Phosphate/phosphite/phosphonate ABC transporter substrate-binding protein: a minibinder, change by change

The target is a phosphate/phosphite/phosphonate ABC transporter substrate-binding protein from Synechococcales.

Target sequence: MSRRLVRPGLLALLFCLARPSVAAAESSPCLGTPGGRTWRVGIVPQLPPREIVSSWTPVLRQVGQRAGQCLVLVVAPSIPAFEQQLRSGQLDFAFMNPYHQVMAQRWRGFIPLLRDGQSQLEGILVVRKDSPVRRLADLNGATVAFPAPNAFAASLLPRALLSRAGIRITPSYVRTHSNVYRAVILGSSLAGGGVNNTLQRERPEVRQRLRVLWRTPPFPAHPFSAAATVPVKVRLRVQEAFLDLGRTAQGRQLLARVQLPMVVKADHGRDYAPLAALGLERYVVEGGD

Starting minibinder, 87 residues: MRDEDEQARKILQIFLRVLREDGGDSEKFRLFAEYIADQFGFDDEDAVKKPLKPLARSGRSTAELRRMFRNRGFRKELRELLRKQAQ

Modelled complex:
């Protein structure tokens, strides 16, 4: 009788059949009005690349049309890669987390134009629903999953909290918010750092297997911001195009898919500069290489 | 890189746990495939699930699978996939 052996070549075939995701949107068409200068728009990869492209493309097309500008979507393969694009001047506009705005203002003079005025950003720590973990101190010595080191509410805040409370953990960075939730369910991490809205976007089979152990205080939502090199006239046209899109029911439906269901003006001094006082700089992880 | 090797080892540990504890539980296998797809930037979970299903259903013991996944050639192939995603 033949044994049920799996040949080593089957495993090689597994990994050879898979293809990487699209790394960049440079081949993407001009979203909006062609003929002028092209503006690169980066989106922090909180979601899988396919979802980022599908949700942001119709928004940027409408904004580009209304603003009379040519927008090109740039999708980074990871949050560290996105941060590198942001720091190195590869982006003219960017949708970023609140602490990215603190850093980007320092790096390149980024100016926040818009944010969601409806919801506030809350970081969460989740565990399996059946977990014996009841309080933060139970995490001492555990592996905790995070999307990336510099995710604001999902990583920086909970890591700072745990460290200041004398709770030592081993962080595990798993690239996406969805993978944090999967890592907790699959048992590779005892807990995971997330954000209230990314957990809500998970399918029921994921949500039902998790519970929230702890929440951060609320913070202003992710800004859509412009580099200082973008002319003031262009910045104002893009800002007004977003606001105008938000004045219609159809426009609000598009904007809700990109975390801007009630789009309002943002201000760095009011909304993001105060985050510098949280003392998070020592928990920031710089560079990929 | 050592980080890519460590990530590969963690993934193999998760796979072995899923095989041992669930014995083919389709939901945990689906979650594992989705985890791999997102971790390494694959386009969809089926690119991961399809080649793994024969291994998951092979009847091999956890010890046999552990020895097989410790193979240098297998880890080399996984590292190549990780390098592709690192840029």
């Amino acid at each position: 009788m033949s044994r049920r052996l799996v040949r080593p070549g089957l495993l090689a075939l597994l990994f050879c059949l898979a293809r990487p995701s699209v790394a960049a949107a440079e081949s993407s068409p001009c979203l909006g009005t062609p003929g002028g200068r092209t503006w690169r728009v980066g989106i922090v990869p909180q979601l899988p690349p396919r979802e980022i492209v599908s949700s942001w493309t119709p928004v940027l097309r409408q904004v580009g049309q209304r603003a009379g500008q040519c927008l090109v979507l740039v999708v980074a393969p990871s949050i560290p890669a996105f941060e590198q694009q942001l720091r190195s001047g590869q982006l003219d506009f960017a949708f970023m987390n609140p602490y990215h705005q603190v850093m980007a203002q320092r790096w390149r003079g980024f100016i926040p134009l818009l944010r969601d005025g409806q919801s506030q950003l809350e970081g969460i720590l989740v565990v399996r629903k059946d977990s014996p973990v009841r309080r933060l101190a139970d995490l001492n010595g555990a592996t905790v999953a995070f999307p990336a080191p510099n995710a604001f509410a999902a990583s920086l805040l909970p890591r700072a909290l745990l460290s200041r409370a004398g709770i030592r953990i081993t962080p595990s960075y798993v690239r996406t918010h969805s993978n944090v939730y999967r890592a907790v369910i699959l048992g590779s991490s005892l807990a995971g750092g997330g954000v209230n809205n990314t957990l809500q976007r998970e399918r029921p089979e994921v949500r039902q297997r998790l519970r929230v152990l702890w929440r951060t205080p609320p913070f202003p939502a992710h800004p859509f911001s412009a580099a200082a090199t973008v002319p003031v006239k262009v910045r104002l046209r893009v800002q007004e195009a977003f606001l105008d899109l938000g004045r219609t029911a159809q426009g609000r439906q598009l904007l809700a898919r990109v975390q801007l269901p009630m789009v309002v003006k943002a201000d760095h001094g009011r909304d993001y500069a105060p985050l510098a006082a949280l003392g998070l700089e020592r928990y920031v992880v710089e560079g990929g290489d | 890189m050592r980080d890519e090797d460590e990530q590969a080892r963690k993934i193999l540990q998760i796979f072995l746990r899923v095989l041992r504890e669930d014995g083919g539980d389709s939901e945990k296998f689906r979650l594992f495939a989705e985890y791999i797809a997102d971790q390494f930037g694959f386009d969809d979970e089926d690119a991961v699930k399809k080649p793994l299903k024969p291994l998951a259903r092979s009847g091999r013991s956890t010890a046999e699978l552990r020895r097989m996944f410790r193979n240098r050639g297998f880890r080399k192939e996984l590292r190549e996939l990780l390098r592709k995603q690192a840029q």

Every structure and every binding outcome below comes from computation; nobody has made or tested any of these binders.

1. The first variant is E34->M + F74->M, made on the starting design. The binder's E34, in helix 2, lies against target R182 and forms salt bridges with R182 and R203. F74, in helix 5, touches target L11. Predicted affinity stays about level, so neither change is kept. M34 still rests on R182 but the bridges are gone, M74 holds no lasting contact, and the binder sits differently, losing E27's bridge to R203. Methionine is uncharged, so it probably replaces the lost attraction only with surface contact.

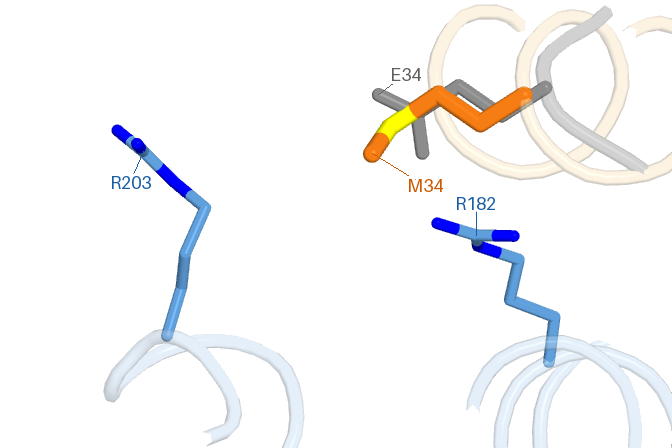
Close-up of E34->M near target R182 and R203, with the old side chain gray, the new one orange and the target's residues blue. Throughout, dashed lines are the polar contacts of just the one model drawn; only those that persist from model to model count as bonds in the text.

2. Next comes E27->N + D43->Y. The binder's E27, in helix 2, makes a salt bridge with target R203 and sits beside E205. D43, in a loop, only grazes target S21, V22 and R50. This variant is predicted to bind worse, and the starting design remains the best design so far. The model gives no trustworthy placement, so the new contacts can't be read. One likely factor is that asparagine has no charge to offer R203, though the two changes can't be separated.

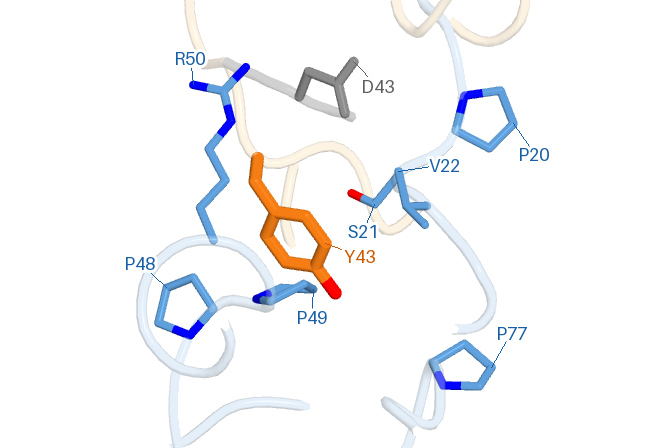
Close-up of D43->Y, laid onto the earlier design's pose, near target S21, V22 and R50.

3. This variant is F32->V + G59->Y. The binder's F32, in helix 2, rests on target L186, while G59 sits in a loop with no lasting contact. The computed ranking is essentially unchanged, and both changes are dropped. V32 still reaches L186 and Y59 finds nothing. The binder shifts, and Y35 loses A183 and L186. Valine is smaller than phenylalanine but still hydrophobic, which probably suits a leucine well enough.

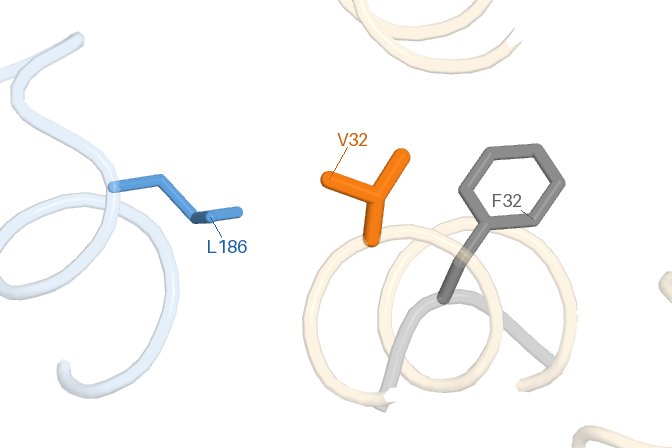
Close-up of F32->V beside target L186.

4. R60->Q + Q87->L works away from helix 2. The binder's R60, in a loop, lies along target L5; Q87, in the tail, has no steady contact. The variant is computed to be neither favorable nor unfavorable, so it isn't carried forward. Q60 lets go of L5 and L87 gains nothing, while the side chain of R17 picks up an H-bond to the backbone of target L186. An arginine's charge has little to work with at a leucine, which may be why losing R60 costs so little.

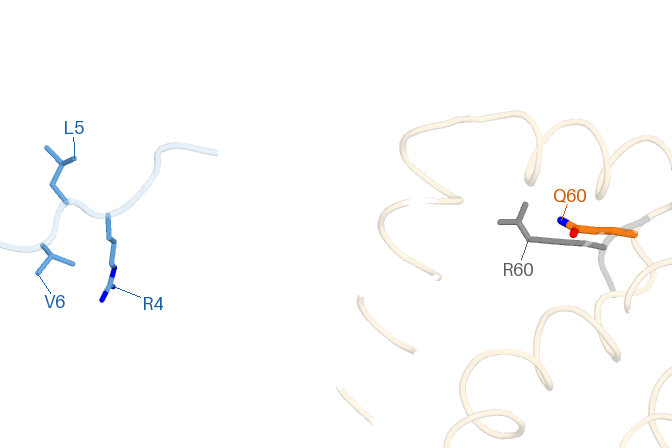
Close-up of R60->Q near target R4, L5 and V6.

5. L55->M + E77->K changes helices 3 and 5. The binder's L55 has no lasting target contact, and E77 just grazes target L11. Predicted affinity again holds steady, and the best design so far is still the starting one. Neither new residue makes a stable contact, although the binder's placement moves. Reversing the charge at 77 probably matters little because its only neighbor, L11, is uncharged.

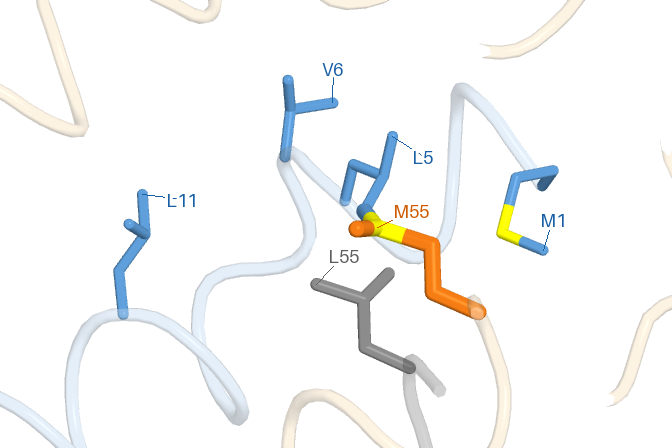
Close-up of L55->M with target M1, L5, V6 and L11.

6. F74->M + Q85->T stays on helix 5. The binder's F74 touches target L11, and Q85 touches target P20. The variant ranks about even with its parent in the predictions and is set aside. Both contacts disappear, the binder shifts, and L31 in helix 2 comes away from L186. Since both replacements are smaller than what they replace, losing reach is unsurprising; the level result suggests that these contacts carry little weight.

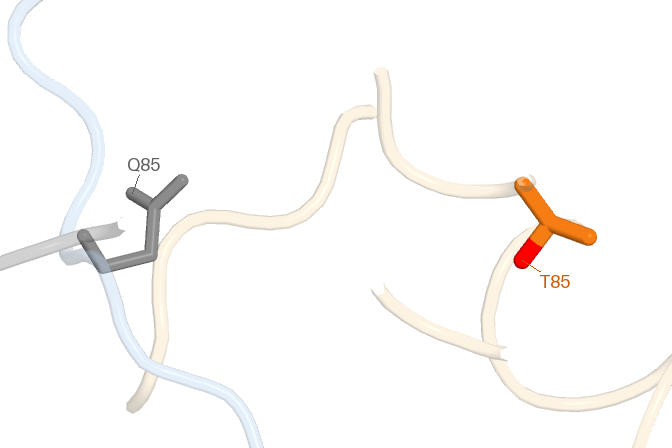
Close-up of Q85->T, with the old binder laid onto the new pose.

7. P54->I + F74->L pairs helix 3 with helix 5. The binder's P54 makes no lasting target contact, and F74 touches target L11. Predicted affinity rises by a large margin, and both changes are carried forward. Yet neither I54 nor L74 steadily touches the target. The binder settles into a new position: K10 now rests on S188, while R17 loses its H-bond to the backbone of G187 and Q39 loses a backbone H-bond to R175. The contacts don't explain a gain this big, and the pair was never split.

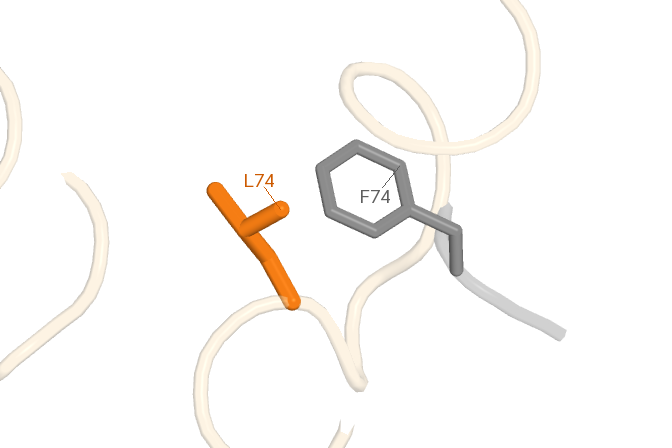
Close-up of F74->L, with the old binder laid onto the new pose.

8. On the new parent, the variant is I14->T + R17->V, both in helix 1. The binder's I14 lies on target L186 and S188, and R17's side chain H-bonds to the backbone of L186. The prediction barely moves, and neither change is kept. T14 keeps L186 but gives up S188, and V17 touches nothing steadily. Q7 gains an H-bond to the backbone of Y173, D38 meets T176 and Q39 meets V174, while R30 leaves R203 and Y35 leaves A183. Valine has no polar group to replace arginine's H-bond, but the new contacts elsewhere may make up for it.

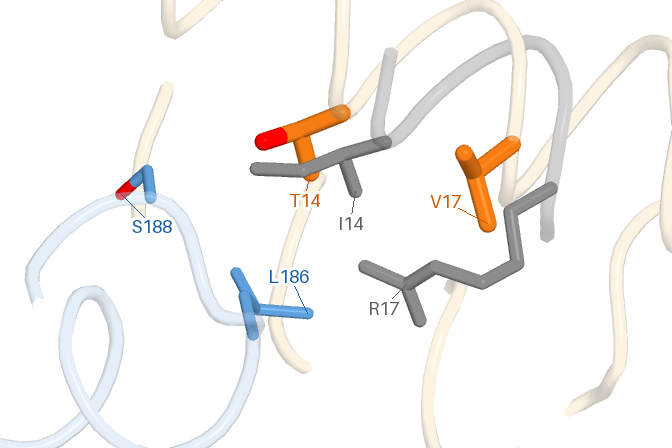
Close-up of I14->T and R17->V near target L186 and S188.

9. R17->K + L31->M follows. The binder's R17 H-bonds through its side chain to the backbone of target L186; L31, in helix 2, covers I185 and L186. This is neither a better nor a poorer predicted binder, so the parent stands. K17 loses the H-bond. M31 keeps both of its neighbors and adds E205 and V206, and K28 now reaches L186. Methionine is hydrophobic like leucine, which likely lets it fit the same patch.

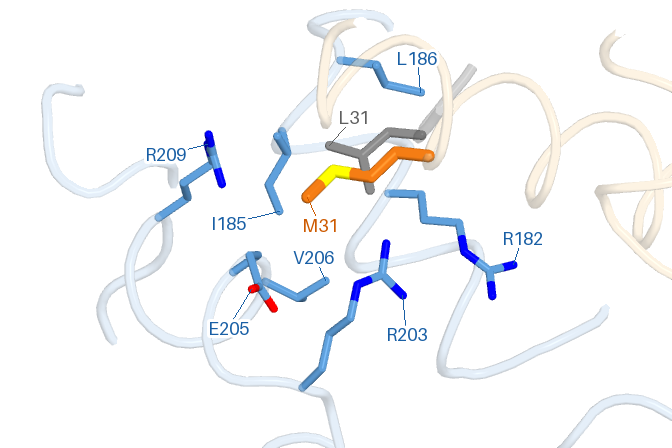
Close-up of L31->M among target I185, L186, E205 and V206.

10. K10->H + E34->N changes two polar contacts. The binder's K10, in helix 1, H-bonds to target T143 and rests on S188; E34 touches R182 and bridges to R182 and R203. The variant is predicted to bind much worse and is rejected. No reliable placement comes out of the model, so its contacts are unknown. Asparagine can't pair its charge with the arginines, but E34->M lost those bridges too and stayed level, so that alone is not a full explanation.

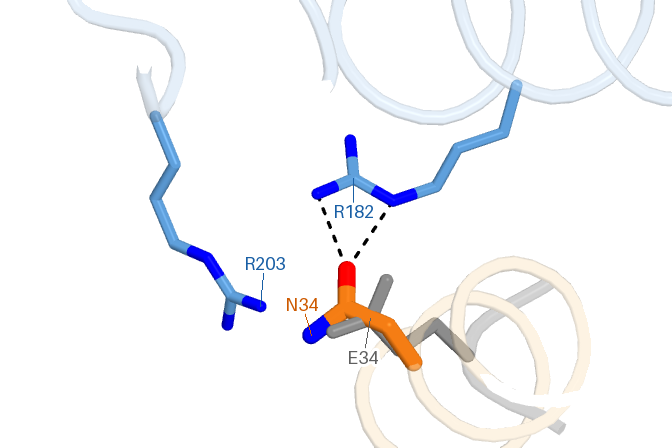
Close-up of E34->N near target R182 and R203.

11. R30->P + E34->L both fall in helix 2. The binder's R30 lies against target R203, a like charge, and E34 again bridges to R182 and R203. The variant ranks worse by prediction and goes no further. P30 touches nothing steadily, L34 keeps only R182, and E27's bridge to R203 is lost. Given the level result for E34->M, the proline, which fits poorly inside a helix, may be the heavier cost.

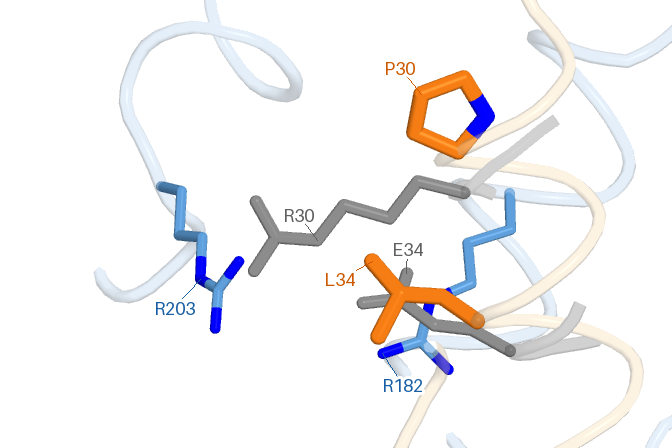
Close-up of E34->L and R30->P near target R182 and R203.

12. K28->E + G41->Q comes next. The binder's K28, in helix 2, grazes target L186 and R209, and G41, in the loop after that helix, has no lasting contact. It is a better predicted binder, and both changes join the best design so far. E28 rests on L186. Q41's side chain H-bonds to the backbone of P77 and lies on R175; Q39 also meets V174, while L31 leaves I185. Glutamine brings a polar side chain where glycine has none, a plausible source of the gain, though K28->E may share in it.

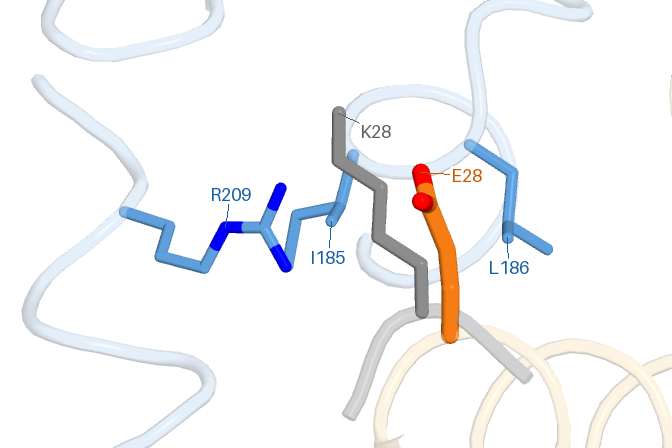
Close-up of K28->E near target I185, L186 and R209.

13. D3->M + R30->G changes helices 1 and 2. The binder's D3 touches target T170, and R30 sits against like-charged R203. Predicted affinity is about the same, and the parent is retained. Both contacts vanish, as does E27's bridge to R203, while L31 gains R182 and I185. Removing a positive charge beside R203 may ease some repulsion and offset what is lost.

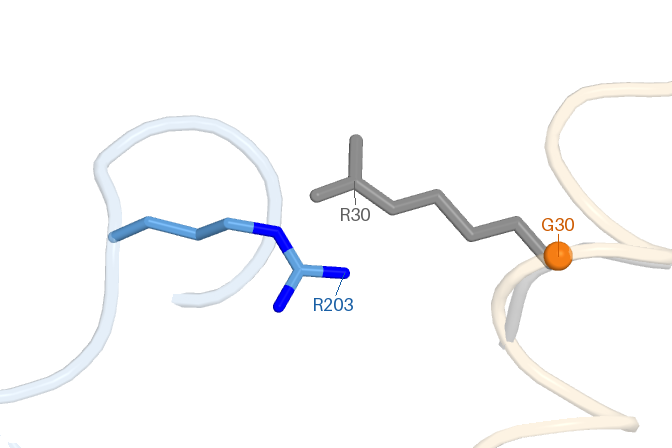
Close-up of R30->G near target R203.

14. K10->F + Q39->E is the next variant. The binder's K10 H-bonds to target T143 and rests on S188; Q39, late in helix 2, lies on V174. The pair is computed to be unfavorable, and it is not adopted. F10 keeps S188 but loses T143, E39 only brushes V174, R175 and N179, and I14 leaves S188. Phenylalanine has no polar group for T143, which probably contributes.

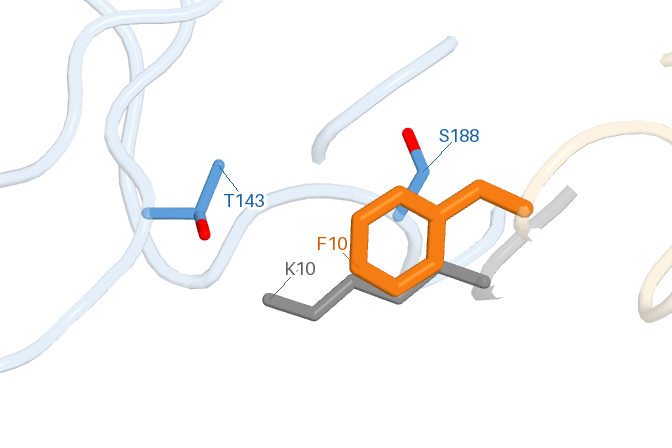
Close-up of K10->F near target T143 and S188.

15. K10->M + Y35->I again includes position 10. The binder's K10 holds T143 and S188 as before. Y35, in helix 2, covers target V174, N179, R182, A183 and L186, and its backbone H-bonds to N179. Predicted affinity falls sharply, and the parent is kept. M10 keeps only S188, and I35 only R182. The binder shifts; L31 gains R182 and I185, but F32 loses L186 and D38 loses R175 and T176. Isoleucine is smaller and not aromatic, so it likely can't cover what tyrosine does.

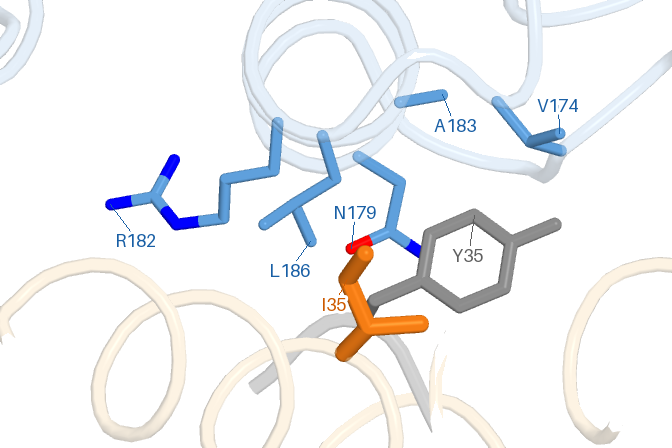
Close-up of Y35->I among target V174, N179, R182, A183 and L186.

The overall best is therefore the starting design with P54->I, F74->L, K28->E and G41->Q, predicted to bind much better than the start.

Final design: MRDEDEQARKILQIFLRVLREDGGDSEEFRLFAEYIADQFQFDDEDAVKKPLKILARSGRSTAELRRMFRNRGLRKELRELLRKQAQ

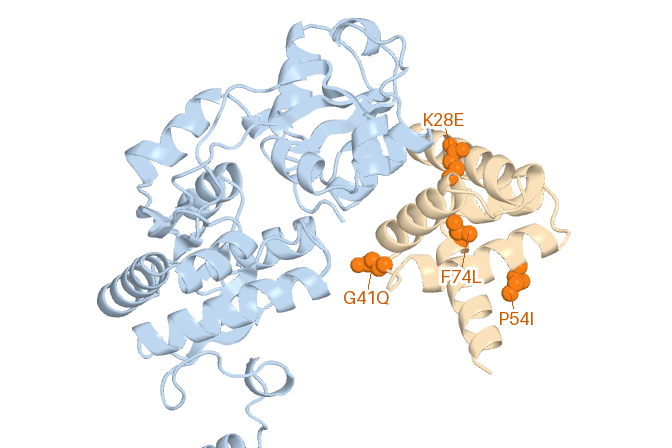
The whole final complex, target pale blue and binder pale orange, with the side chains that differ from the start as orange spheres.

What does this target want from a binder? The predictions favor a helix 2 that does most of the work. At 35 they favor a large aromatic side chain spanning V174 to L186; the only replacement tried, isoleucine, came with a steep drop, though K10 changed too. Around L186, positions 14, 31 and 32 want hydrophobic side chains, with some freedom over which: valine at 32 and methionine at 31 were tolerated, and even threonine at 14.

The target's R182 and R203 call for acidic residues at 27, 34 and 38. No single bridge looks decisive, since E34->M came out level, but asparagine and leucine at 34 both appeared in poorer variants. Position 10 is best left as lysine, facing T143 and S188: all three replacements ranked worse, each alongside another change. A glutamine at 41, reaching P77 and R175, looks useful, with the credit shared with glutamate at 28.

Avoid proline in the middle of helix 2, and don't count on R30, whose charge matches R203's and whose loss to glycine cost nothing visible. Contacts at L5, L11 and P20 seem dispensable. Finally, positions 54 and 74 are a reminder that residues without lasting target contact can still accompany a large predicted gain, here for reasons the contacts don't show.